The target was a 2'-5' RNA ligase family protein from Haloglomus.

Target sequence: MPAYSLNVPVPSDVARLAAGLATECLTAEPREHHTMVLKRLGEAEDYRRLIGEVRDLLEGTGPIPARVEGVDTFEAPPSGQAPVAYLDVHSPGLMAVHEACCDIVDPFGQVLEGDEYEPHVTIARGGDAGQLRGRDAGPIDWEIERIDVWDAYHENVVESISLT

Starting binder sequence: GLGFNPANWDEDMYLMFLYMFREAAERGGPHAPEIRATIARLQEANERMAARNRAGQDNRADYEEQIRLAERLKELYDEEQR

Co-folded model of the target and the binder:
Amino acid sequence: MPAYSLNVPVPSDVARLAAGLATECLTAEPREHHTMVLKRLGEAEDYRRLIGEVRDLLEGTGPIPARVEGVDTFEAPPSGQAPVAYLDVHSPGLMAVHEACCDIVDPFGQVLEGDEYEPHVTIARGGDAGQLRGRDAGPIDWEIERIDVWDAYHENVVESISLT
Amino acid sequence: GLGFNPANWDEDMYLMFLYMFREAAERGGPHAPEIRATIARLQEANERMAARNRAGQDNRADYEEQIRLAERLKELYDEEQR
């Protein structure tokens, strides 16, 4: 059974920054594939209807500005190793798209969806990942030009939605 | 099959998978009791992991147990889809 999310690919310089910071840790587990979750969708009983609603939502939306602004940590994630070190990403446009997506699919969980949603790129988690808190990172600016439909259960991109 | 690994889960992915597995158990198929029991064990492992994180203690065993339980849930879920 698929487990869908909308994910934002990150540019290679953002991915390199995250990977480089992870190498400074001795015991933390690095994230291997850097992406940014936009919205979790779940099983999607009617995939074509769901993605059609998402495409309609995004119609006329051009590229969305994003900016890496630093490193912070999540001390109490709902699951897995803590802390979670991440690149803090500023993107009011992406925040607005997330909010609109919540009208299509209710927020999942109590952390990082709905009112708690914060765009971010995970660096590493557990062990000594906390040493990265407050590290200067960026600024790196880019425009989000594509949103991928990711299937976390099968670990693949199912399709993509262009913002150009 | 492919690795179904909680280490690749982001902060909210855990909750999404829990919703999926709970919904499967609520459908009342032959594996529903084991799915519910395995969910409970997964949540208990997660709680122990969080407590050890706060105490600065090693939690590798709980993390490895969480991986085993997640793989078991996937097996049960896949059986219910046949």

Every structure and binding outcome here came from prediction, and nothing was measured.

Round 1 compared three binder replacements with the starting design: D to V at position 12, E to F at position 23 and Y to M at position 63. The predicted effect on binding was negative, and the variant could not be placed reliably. In helix 1, D12 had formed a salt bridge with target R40, which valine cannot make, while E23 had only grazed target E43. Y63, in helix 3, had rested on target Q81. No single cause could be separated out.

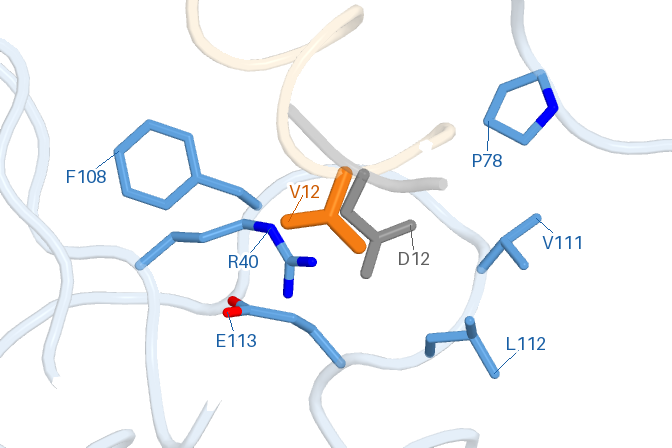
D to V at position 12, overlaid on the earlier pose near target R40 and V111, with the old side chain gray, the new one orange and target residues blue. Throughout, dashed lines are the polar contacts of just the one model drawn; the text counts only contacts that most of the models share.

Round 2 looked at L to I at position 2, F to G at position 4 and Y to F at position 77. The prediction was reduced binding, with no dependable pose. Glycine removed the N-terminal loop's ring that had leaned on target Y153. Phenylalanine removed the helix 3 hydroxyl that had hydrogen-bonded to target E43. Either loss seemed a likelier cause than changing L2, which had no regular partner.

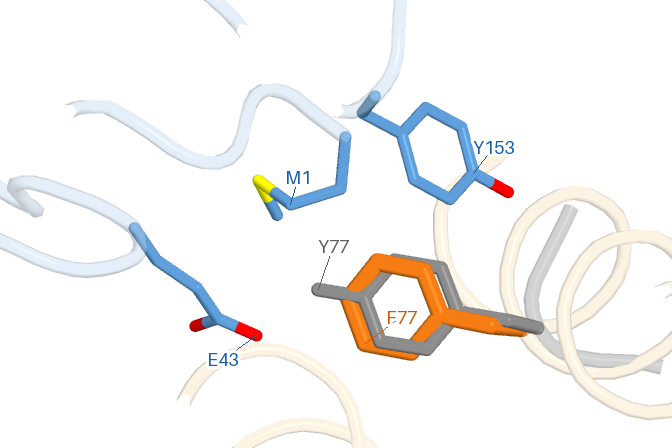
Y to F at position 77, overlaid on the earlier pose near target M1, E43 and Y153.

In round 3, W to Q at position 9, E to F at position 11 and D to Q at position 12 were evaluated, and the computed call was unfavorable. No trustworthy complex emerged. The backbone of binder W9 had bonded to target R31 and R125, E11 to target H120 and T122, and D12 had paired with target R40. Removing both acids and a large ring may have disrupted the start of helix 1.

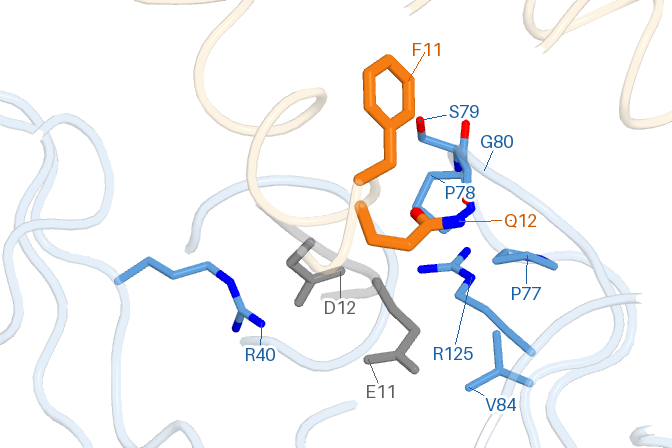
E to F at position 11 and D to Q at position 12, overlaid on the earlier pose near target R40, V84 and R125.

For round 4, N to R at position 8 and N to Q at position 59, predicted binding was up, and this became the best design so far. The longer Q59 in helix 3 lay against target Q81 and hydrogen-bonded to the backbone of target A82, plausibly reaching where asparagine fell short. R8, in the loop, only brushed target E155. The pose also shifted, with binder D10 trading its salt bridge from target R40 to R31, so the credit was uncertain.

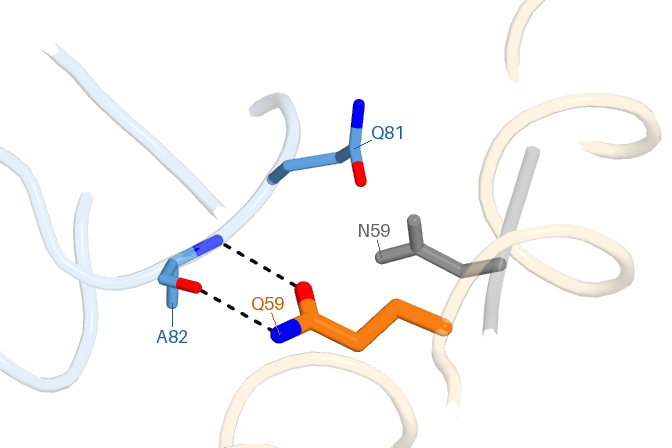
N to Q at position 59, with target Q81 and A82.

Round 5 compared M to E at position 13 with the best design so far. Predicted binding was flat, and the replacement was not kept. Both side chains sat against target A152, suggesting that this helix 1 contact did not require methionine.

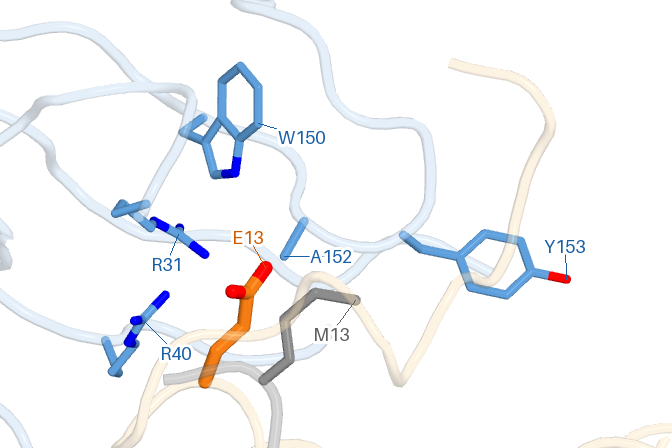
M to E at position 13, with target R31, A152 and Y153.

Round 6 looked at L to D at position 15 and F to Q at position 21, both in helix 1. The prediction was reduced binding. D15 gave up leucine's contact with target P78 for one with V111 and a hydrogen bond to S79. Q21 lost the ring's contact with target M1. The new polar bond apparently did not repay the loss of hydrophobic surface.

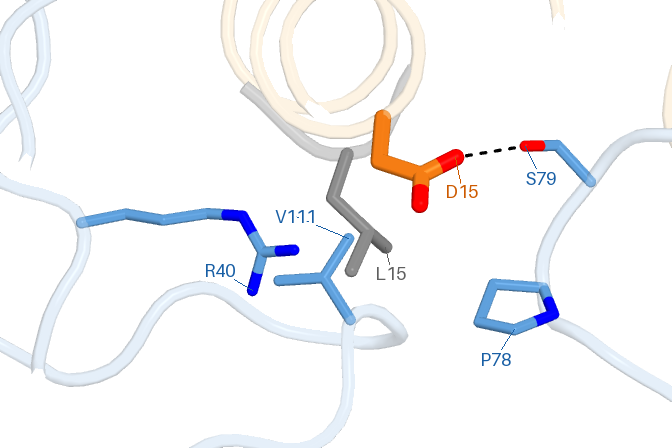
L to D at position 15, with target P78, S79 and V111.

In round 7, D to H at position 12 was evaluated, and the computed call was favorable, so it was carried forward. Histidine kept the contacts with target V37 and R40, exchanged the salt bridge to R40 for a hydrogen bond, and reached target L112. A negative charge was therefore dispensable here. A ring offering both polar atoms and a broad face seemed to suit this mixed patch, although nearby contacts also changed.

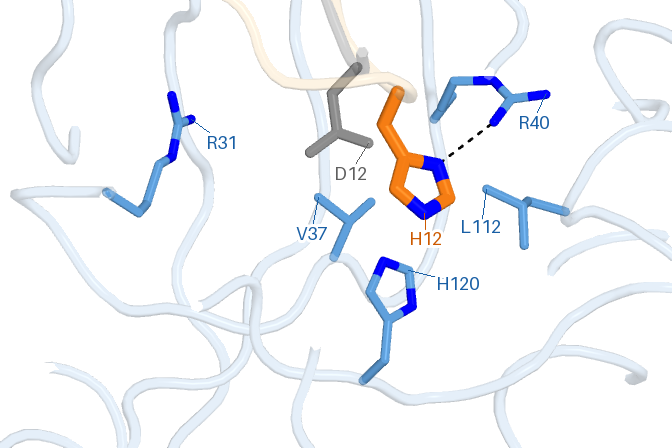
D to H at position 12, with target V37, R40 and L112.

For round 8, F to E at position 4, R to V at position 8 and Y to F at position 63, predicted binding was sharply down. Binder E4 lost the ring's contact with target Y153. R8 had by now formed a salt bridge with target E155 and a backbone bond to target R31, and valine kept neither. F63 still lay against target G80 and Q81, so the loop replacements were the likelier cause.

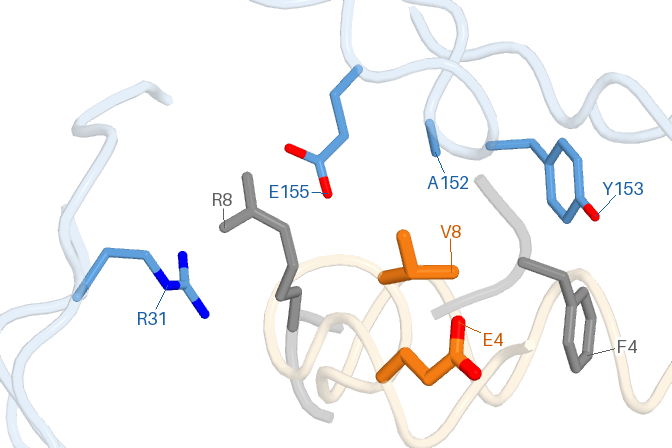
R to V at position 8 and F to E at position 4, with target R31, Y153 and E155.

Round 9 compared L to E at position 15, N to L at position 46 and Q to L at position 59 with the best design so far. The predicted effect was strongly negative, and no pose was convincing. L15 had nestled among target R40, P78 and V111. N46 in helix 2 had bonded to the target backbone from P77 to G80, and Q59 to that of A82. Leucine side chains cannot make such bonds, so polarity was probably mismatched at several sites.

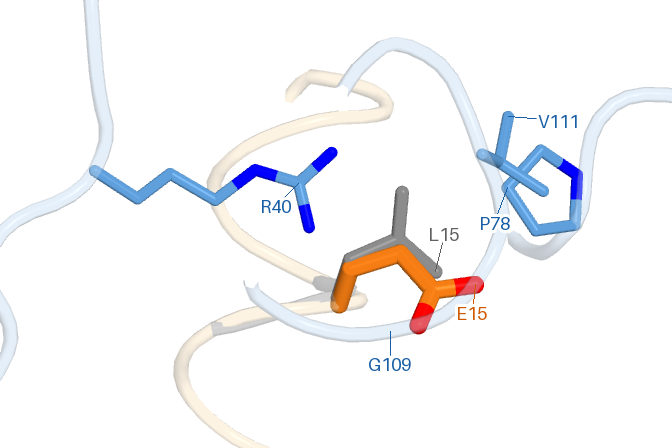
L to E at position 15, with target R40, P78 and V111.

Round 10 looked at D to F at position 10 and Q to M at position 66. The prediction was reduced binding, in a shifted pose. F10, just before helix 1, lost the salt bridge with target R31. M66, in helix 3, lost the hydrogen bond to the backbone of target G80. Both merely skimmed target S79, and new bonds from binder W9 to the target's A152 and Y153 backbone apparently did not compensate.

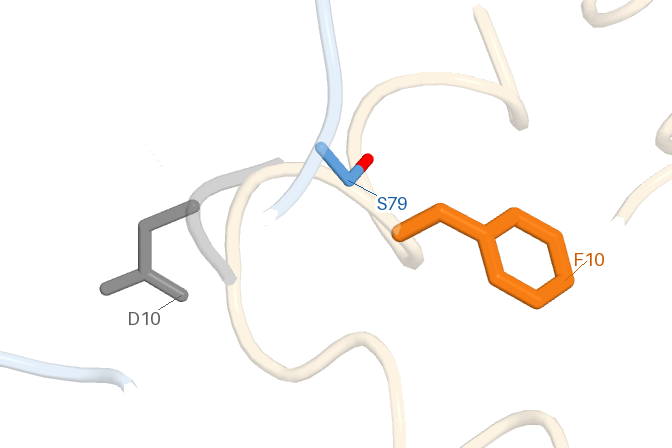
D to F at position 10 near target S79, with the old binder overlaid on the new pose.

In round 11, F to Y at position 17 and Q to E at position 66 were evaluated. The computed call was favorable, and both were kept. In helix 1, Y17 stayed on target A3, moved from A152 to M1, and hydrogen-bonded to the M1 backbone. E66 preserved glutamine's contacts with target S79 and G80. The added hydroxyl was the more visible explanation, but neither replacement was tested alone.

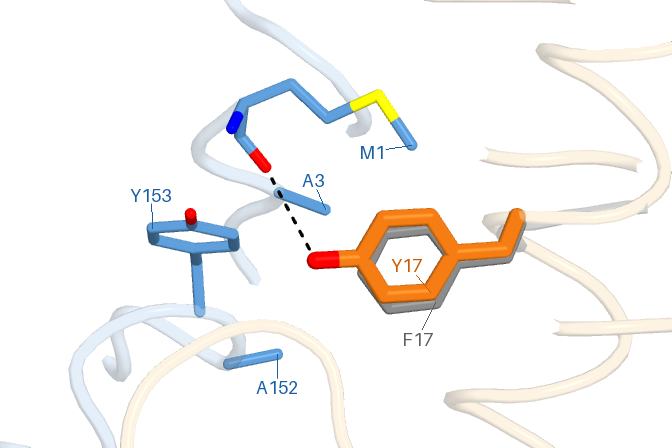
F to Y at position 17, with target M1, A3 and A152.

For round 12, M to E at position 13, Y to E at position 19 and E to R at position 23, predicted binding was up, and all three helix 1 replacements were carried forward. E13 now formed a salt bridge with target R31, as did binder D10. E19 lay against target F108 and G109, and R23 reached F108, which glutamate had not. Because E13 alone had been neutral in round 5, the gain may have depended on its companions or on the intervening replacements.

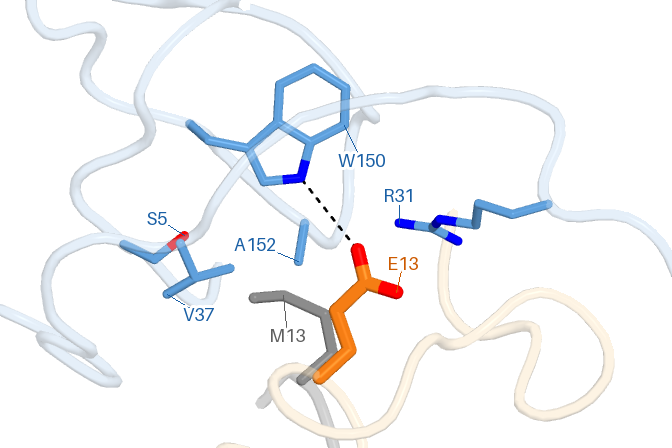
M to E at position 13, with target R31, V37 and A152.

Round 13 compared D to T at position 10 and K to R at position 74 with the best design so far. Predicted binding was flat, and neither was kept. R74 in helix 3 touched target M1 as lysine had. Binder T10 and E13 both lacked salt bridges to target R31, suggesting that those charge pairs were not essential.

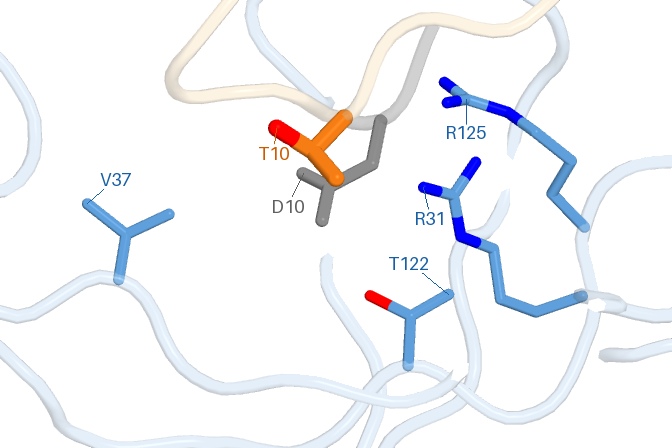
D to T at position 10, with target R31 and V37.

Round 14 looked at G to M at position 3 and E to M at position 11. The prediction was essentially unchanged binding, so both were dropped. Binder M3 lost glycine's backbone bond to target Y153. M11 exchanged hydrogen bonds to target H120 and T122 for nonpolar contacts with target F74, P77, P78 and V84. This pocket appeared to offer both a polar and a hydrophobic way to engage it.

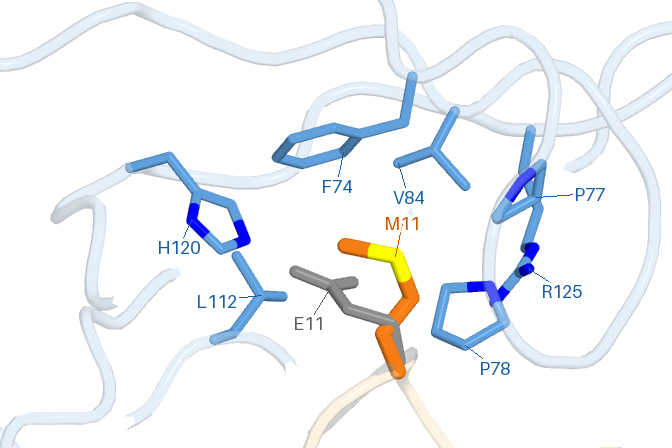
E to M at position 11, with target F74, P78, V84 and H120.

In round 15, E to Q at position 19 and E to R at position 66 were evaluated. The computed call was strongly unfavorable, with no reliable placement. Binder E19 had lain on target F108 and G109, while E66 had hydrogen-bonded to target S79 and the G80 backbone. Arginine is longer and cannot accept hydrogen bonds, making it the likelier problem, though the loss of charge at 19 could have contributed.

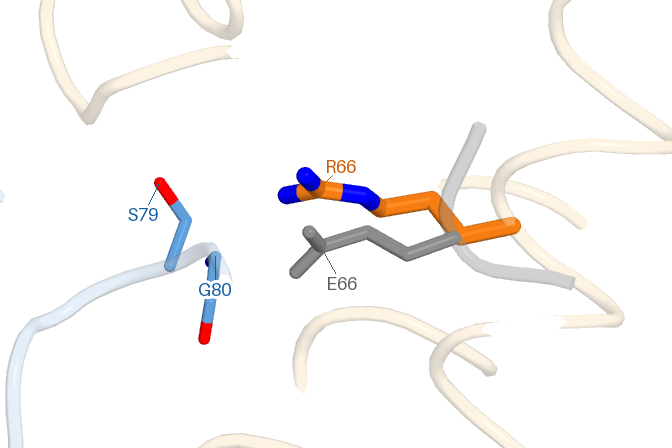
E to R at position 66, with target S79 and G80.

For round 16, M to F at position 16 and Y to K at position 77, predicted binding was far down. In helix 1, F16 kept target A3, R40, G42 and F108 but lost Y4 and S5, perhaps because a rigid ring fitted less well than flexible methionine. K77 only grazed target M1 and E43, losing tyrosine's hydrogen bond without forming a salt bridge.

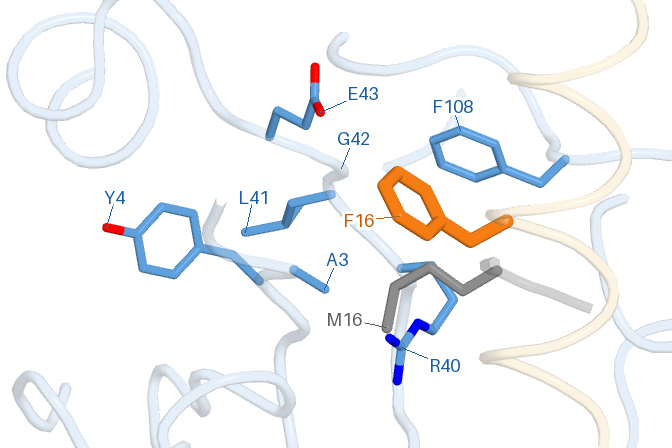
M to F at position 16, with target A3, Y4, R40 and F108.

Round 17 compared L to E at position 2 and R to A at position 54 with the best design so far. Predicted binding was flat, and neither was kept. Binder E2 only brushed target Y153 to E155, and position 54 in helix 2 stayed out of regular contact. Both seemed peripheral, and a new backbone bond between binder G1 and target H154 brought no evident gain.

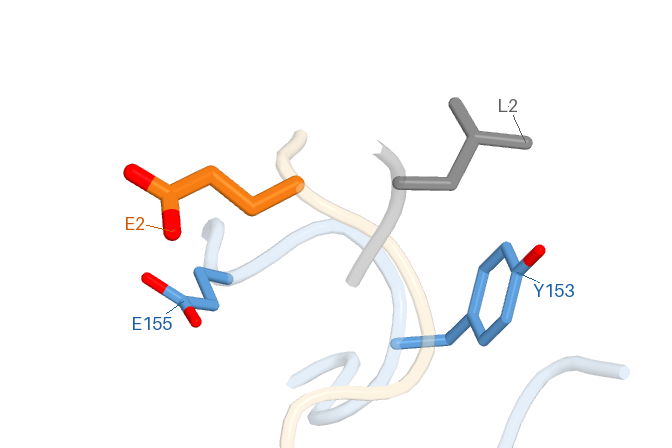
L to E at position 2, with target Y153 and E155.

The best design overall came from round 12, and its predicted binding was far better than that of the start, with a confidently modelled interface. It carried R8, H12, E13, Y17, E19, R23, Q59 and E66.

Final binder sequence: GLGFNPARWDEHEYLMYLEMFRRAAERGGPHAPEIRATIARLQEANERMAARNRAGQDQRADYEEEIRLAERLKELYDEEQR

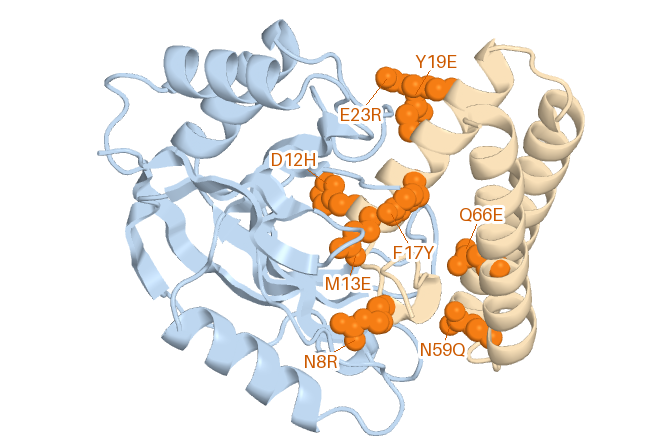
The whole final complex, with the target pale blue, the binder pale orange and side chains that differ from the start as orange spheres.

The predictions favored a binder whose helix 1 combined hydrophobic contacts with well-placed polar groups. L15 lay against target P78 and V111, flexible M16 between target A3, R40 and F108, and Y17 and F21 against target M1. Histidine at 12, beside target R40 and L112, was the only replacement shown to help on its own. E13, E19 and R23 were favored as a set, while position 11 tolerated glutamate or methionine.

Around that core, the predictions favored hydrogen-bonding side chains at binder positions 46, 59 and 66, facing the target's P77 to A82 loop. They also favored F4 near target Y153, R8 near target E155 and Y77 near target E43. Things to avoid were acids at 15, a rigid ring at 16, nonpolar residues or arginine in place of the loop's hydrogen-bond partners, and loss of the ring at 4 or the tyrosine at 77. These cautions all came from combined replacements, so each remained an inference.